Researcher: The target is an anti-sigma factor antagonist from Desulfovibrionaceae.

Target sequence: MALNQIDEGGVVILAVDGNLDGEGTQALEEKVLSLLENGTTKLLFDFSGLDYINSSGLRVLVLAYQRLKKNSGLVAICGVKDYIQEVFEVSGYDKIFPLYSSRADALGGL

Starting minibinder: SDVEKLRGLLKSIERIRRELEAAEGDPDEIVQKAFNAAFDAIEKDFGLDEEMIAAALRELPDPAEKAEVKRTFSDFMLALWRKLDQ

Co-folded model of the target and the binder:
Amino acid sequence: MALNQIDEGGVVILAVDGNLDGEGTQALEEKVLSLLENGTTKLLFDFSGLDYINSSGLRVLVLAYQRLKKNSGLVAICGVKDYIQEVFEVSGYDKIFPLYSSRADALGGL
Amino acid sequence: SDVEKLRGLLKSIERIRRELEAAEGDPDEIVQKAFNAAFDAIEKDFGLDEEMIAAALRELPDPAEKAEVKRTFSDFMLALWRKLDQ
């Protein structure tokens, strides 16, 4: 799992490549907590490189939403592959997280 | 079958949602407990993962049953987020 931070117009973008499972999830969680401690108010998960996500990865998304919502911040997701999108739709995550087809669309909507 | 596991899981998710809605106390702890219970039901009690659930949903022949599955999960997620808004 590779994790890259990009800062664009007041939005912090976390681009995730590979798998969000046990080991990868720990790295993402630590990064998210650090960003929240540093005052980040707009967070975009770019999942265009995401191949797999399990319950541990999904818990990190909930953590981010929980913290940002309490502080009147925003969180969104972009670029999910079709099979990841299906997981999100079945699990109801599409009702909570704004899902965008691309980073550009997400930045336009934030 | 994964379809039968999915049907059993829906009953557990509905129960967990009702308990979540009735719970009083620290919203962060209540939400975390409900989330953990739901993931435990999926993985430990029924031996499923989210991809298996998606596959089982695709195999359901009845559109009304497909809608019920989706509604059950979305209702749970909305109940979580409502609790966080307190």

Modeller: Every structure and outcome here is a computational prediction, with nothing measured in a lab.

Researcher: My budget only covers mutations that improve binding. Does glutamate in place of the binder's Asp85, in helix 4, qualify?

Modeller: The starting design has no reliable pose, so its contacts are unknown. The mutation doesn't qualify; predicted binding is flat.

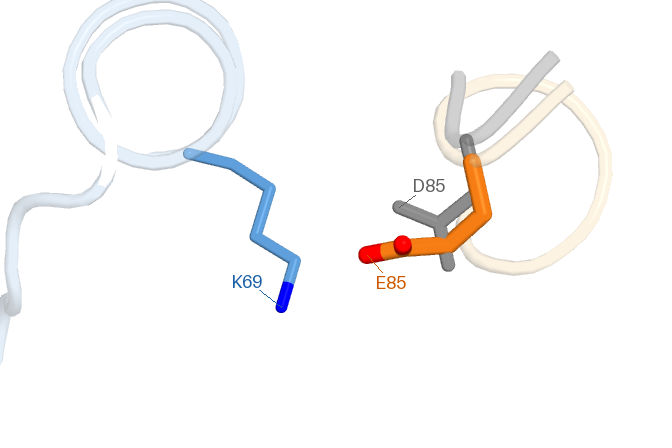
Glutamate in place of Asp85 with target Lys69, showing the old side chain in gray, the new in orange and the target residue in blue. In every panel, a dashed line is a polar contact in that particular model; only those that persist from model to model count as bonds in the text.

Researcher: Sort this candidate as stronger, weaker or unchanged: alanine in place of Lys33 in helix 2, with glutamate in place of Leu78 in helix 4.

Modeller: Unchanged in predicted binding, and still without a dependable pose.

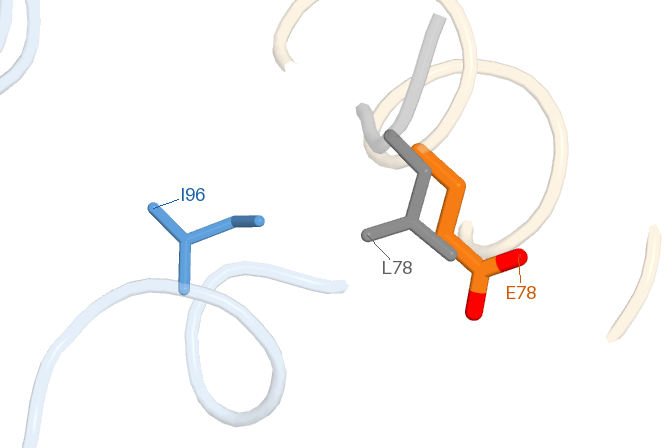
Glutamate in place of Leu78, with target Ile96.

Researcher: Is binding enhanced by isoleucine in place of Asp28 and lysine in place of Glu43, both in helix 2?

Modeller: No, predicted binding is diminished. The placement is too uncertain to say why.

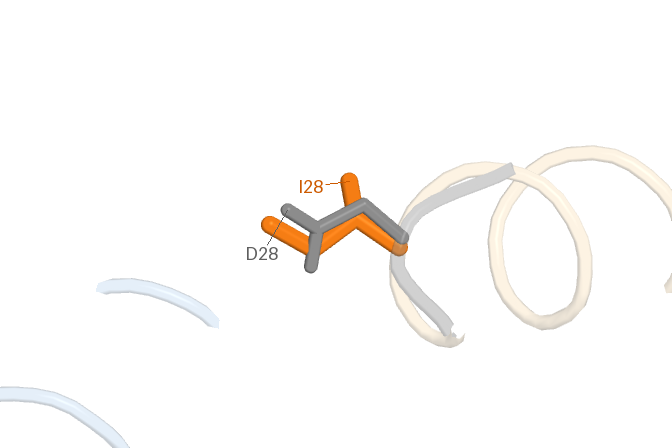
Isoleucine in place of Asp28, with the old binder overlaid on the new pose.

Researcher: True or false: histidine in place of Ala54 in helix 3, with serine in place of Leu84 in helix 4, boosts affinity.

Modeller: False; computed affinity goes down, with no trustworthy contacts to explain it. The starting design remains the current lead.

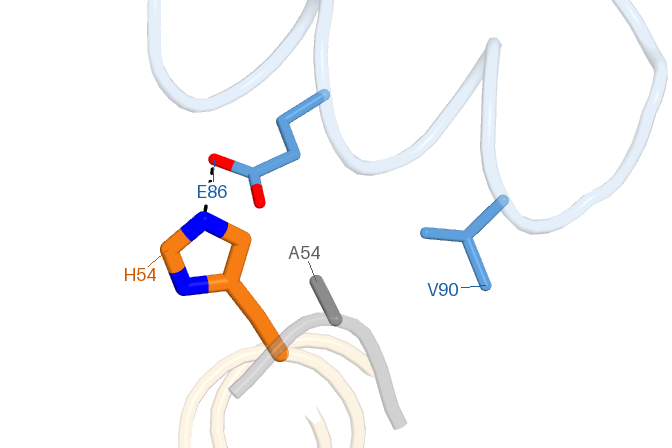
Histidine in place of Ala54, with target Glu86 and Val90.

Researcher: Does phenylalanine in place of Asp28, with asparagine in place of Glu51 in helix 3, qualify for my budget?

Modeller: It qualifies; predicted binding rises sharply, making this the current lead. A defined pose appears, with Phe28 against target Lys69 and Lys70. Asn51 rests on target Tyr52 and hydrogen-bonds to Tyr52, Tyr83 and the Ile53 backbone. The ring plausibly suits the lysines' hydrocarbon stems, while the amide can donate hydrogen bonds that glutamate cannot. Neither mutation can be credited alone.

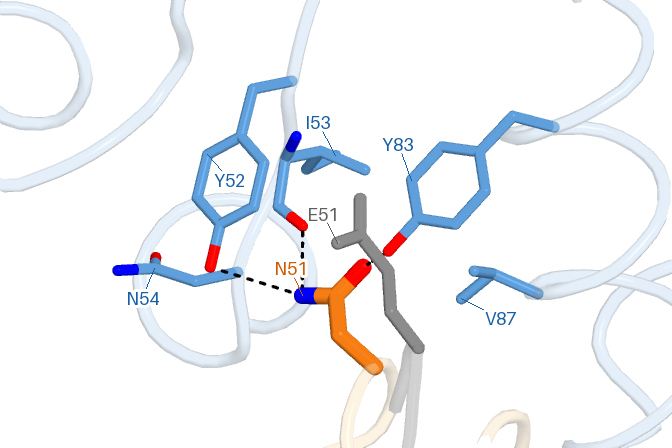
Asparagine in place of Glu51, with target Tyr52, Ile53 and Tyr83.

Researcher: Stronger, weaker or unchanged: glutamate in place of Gln32 in helix 2, with alanine in place of Asn51?

Modeller: Gln32 grazes target Gln66, and Asn51 makes those hydrogen bonds. The prediction is much weaker, and the pose becomes uncertain. Alanine's methyl cannot hydrogen-bond, a likely cost, though the added charge may also matter.

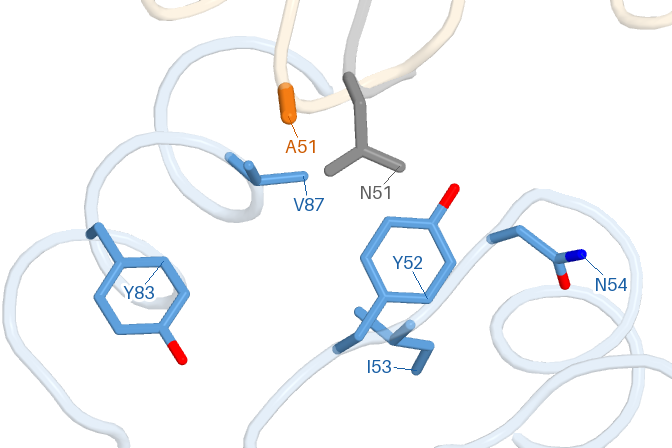
Alanine in place of Asn51, with target Tyr52, Ile53 and Tyr83.

Researcher: Is binding enhanced by methionine in place of Glu43, with phenylalanine in place of Met77 in helix 4?

Modeller: Glu43 hydrogen-bonds to target Ser55 and forms a salt bridge with Arg59; Met77 nestles among target Gly92, Tyr93, Lys95 and Ile96. Predicted binding is greatly diminished. In a shifted pose, Met43 finds no lasting partner and Phe77 meets target Ser91 and Tyr93. Losing the charge pair could be responsible, as could a rigid ring replacing a flexible chain.

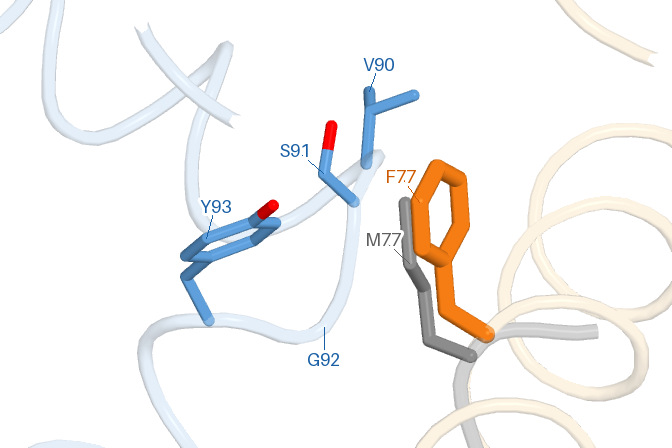
Phenylalanine in place of Met77, with target Ser91 and Tyr93 and the old binder overlaid on the new pose.

Researcher: True or false: leucine in place of Asp49, in a binder loop, boosts affinity.

Modeller: Asp49 only brushes target Tyr52 and Ser55. False; modelled affinity falls steeply. Leucine skims target Ile53, Leu58 and Val87, the binder moves, and its Phe35 leaves target Tyr65 and Gln66. A hydrophobic residue here may draw the loop into a poorer arrangement.

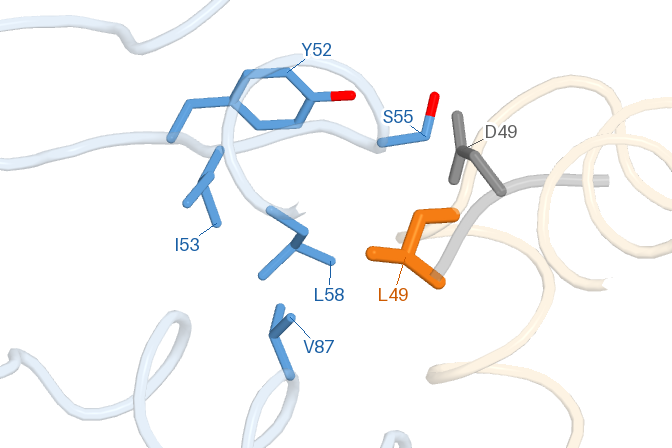
Leucine in place of Asp49, with target Ile53, Leu58 and Val87.

Researcher: Does glutamine in place of Leu84 earn a share of my budget?

Modeller: Leu84 lies against target Tyr65 and Lys69. The mutation doesn't qualify; predicted binding is about level. Glutamine keeps only the Lys69 contact, suggesting that touching Tyr65 from here matters little.

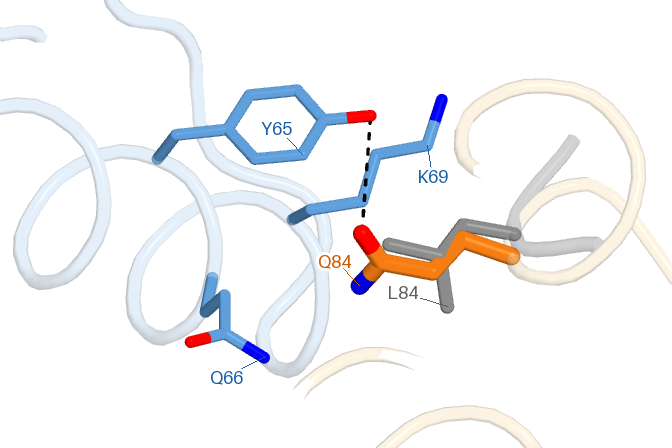
Glutamine in place of Leu84, with target Tyr65, Gln66 and Lys69.

Researcher: Which bin fits phenylalanine in place of Asp49, with histidine in place of Glu50 in helix 3: stronger, weaker or unchanged?

Modeller: Asp49 makes only glancing contact, while Glu50 sits against target Ser55 and Leu58. Much weaker, as modelled. Phe49 meets target Ser55, Leu58, Val87 and Ser91, and His50 hydrogen-bonds to target Tyr52. But the binder shifts, and its Phe35 again leaves target Tyr65 and Gln66. The new contacts seem to come at the expense of the overall fit.

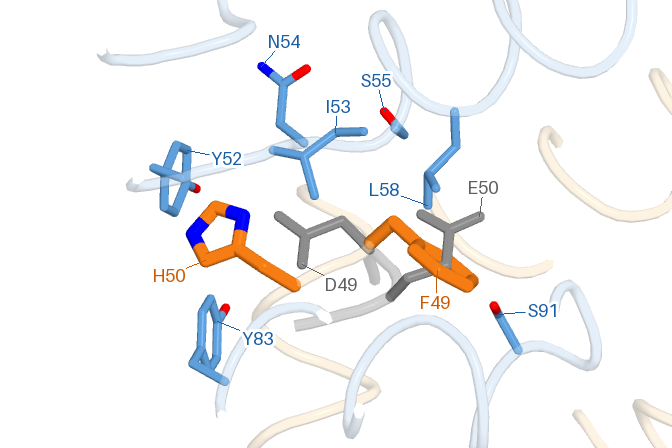
Phenylalanine in place of Asp49 and histidine in place of Glu50, with target Tyr52, Ser55 and Leu58.

Researcher: Is binding enhanced by asparagine in place of Gln32, with leucine in place of the binder's Ile53 in helix 3?

Modeller: The old residues just reach target Gln66 and Val90, respectively. No, predicted binding is greatly diminished, and no clear pose remains. Such light contacts don't explain so large a loss.

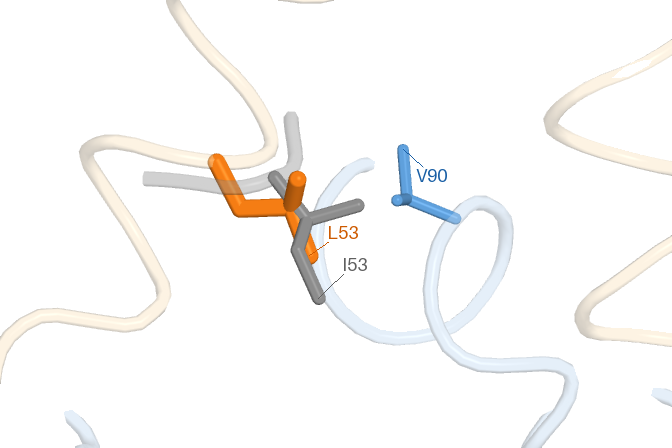
Leucine in place of binder Ile53, with target Val90.

Researcher: True or false: glutamine in place of Phe28, with leucine in place of Glu43, raises affinity.

Modeller: Phe28 covers target Lys69 and Lys70, and Glu43 engages target Ser55 and Arg59. False; expected affinity drops heavily, leaving the pose unresolved. Removing the ring, the salt bridge or both could account for it.

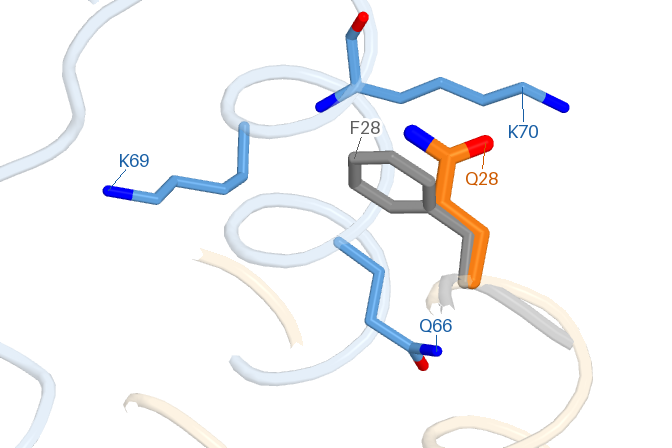
Glutamine in place of Phe28, overlaid on the earlier pose, with target Gln66, Lys69 and Lys70.

Researcher: Should I budget for glutamate in place of Val31 and aspartate in place of Asn36, both in helix 2?

Modeller: Val31 contacts target Gln66, and Asn36 lightly meets target Arg59. No; predicted binding goes far down, and the binder cannot be placed reliably. Burying a charge where valine sat may be costly, but that mutation isn't isolated.

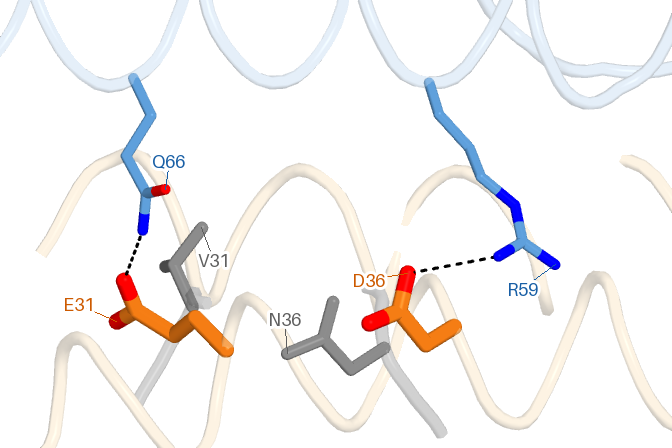
Glutamate in place of Val31 and aspartate in place of Asn36, with target Arg59 and Gln66.

Researcher: Sort tyrosine in place of Leu57, in helix 3: stronger, weaker or unchanged?

Modeller: Leu57 rests on target Val90. Stronger in the prediction, so tyrosine joins the current lead. It keeps that contact, and the binder's own Lys70 now reaches Val90 too. The broader ring may cover this hydrophobic spot more fully.

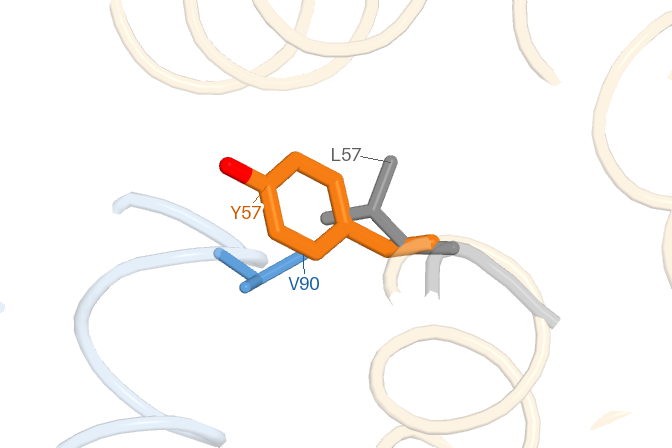
Tyrosine in place of Leu57, with target Val90.

Researcher: Is binding enhanced by asparagine in place of Glu50, with leucine in place of Phe73 in helix 4?

Modeller: In the current lead, Glu50 touches target Ser55 and Leu58 and hydrogen-bonds to Tyr93, while Phe73 leans on target Ser91. No, computed binding is diminished. Asn50 keeps Leu58 but hydrogen-bonds to Ser91 instead, Leu73 meets target Val90 and Ser91, and binder Arg58 loses its packing against target Glu86. Asparagine may be too short to reach Tyr93, though the missing ring could also contribute.

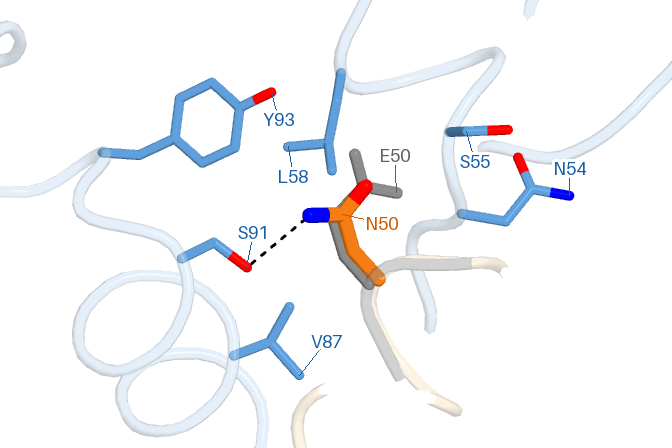
Asparagine in place of Glu50, with target Ser55, Leu58, Ser91 and Tyr93.

Researcher: True or false: leucine in place of Ala54, with valine in place of Trp81 in helix 4, boosts affinity.

Modeller: Ala54 touches target Val87, while Trp81 only skirts target Tyr65, Lys69 and Ile96. True, predicted affinity goes up, and both mutations are kept. Leu54 spans target Tyr83, Glu86, Val87 and Val90, and Val81 settles against Ile96. Binder Asn51 regains a hydrogen bond to Tyr83, though Arg58 loses packing against Glu86. Leucine probably fills space that alanine leaves empty, and valine may fit more neatly than tryptophan, but their effects can't be separated.

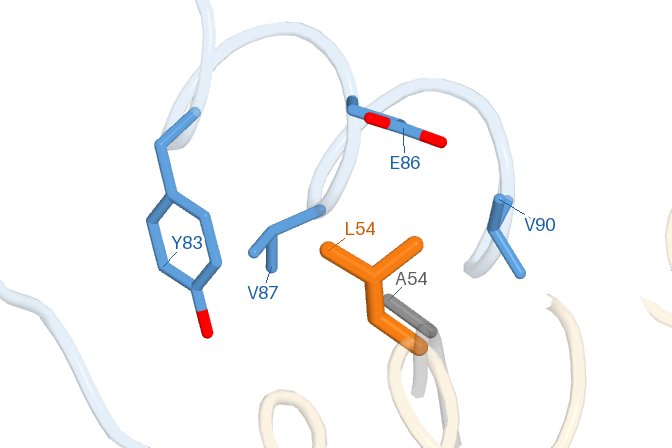
Leucine in place of Ala54, with target Tyr83, Glu86, Val87 and Val90.

Researcher: Which candidate is best overall?

Modeller: That one, carrying Phe28, Asn51, Leu54, Tyr57 and Val81. It ranks far above the start, with a confidently predicted interface.

Its sequence: SDVEKLRGLLKSIERIRRELEAAEGDPFEIVQKAFNAAFDAIEKDFGLDENMILAAYRELPDPAEKAEVKRTFSDFMLALVRKLDQ

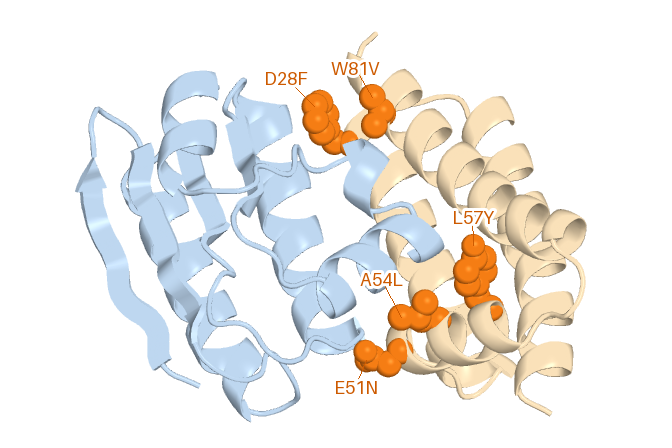
The whole final complex, with the target pale blue, the binder pale orange and side chains that differ from the start as orange spheres.

Researcher: What does this target want from a binder?

Modeller: The predictions favor hydrophobic contact from three helices. In helix 2, aromatic rings at 28, 35 and 39 follow the target helix from Ser55 to Lys70. In helix 3, leucine at 54 and tyrosine at 57 cover the patch around target Val90. In helix 4, Phe73, flexible Met77 and compact Val81 line the target stretch from Ser91 to Ile96.

They also favor matched polar groups: an amide at 51 for target Tyr52, Tyr83 and the Ile53 backbone, and glutamate at 50 for target Tyr93. Binder Asp40 and Glu43 form salt bridges with target Arg59, binder Arg58 with target Glu86, and binder Asp85 with target Lys69. Most of these preferences rest on paired mutations or modelled contacts alone.

They disfavor large hydrophobic residues at loop position 49, shifts that pull Phe35 off target Tyr65 and Gln66, and candidates that give up Glu43, Glu50 or Asn51. Position 84 tolerates glutamine, but even conservative mutations at 32 and 53 fare poorly together, so a light contact doesn't mean a position is free to change.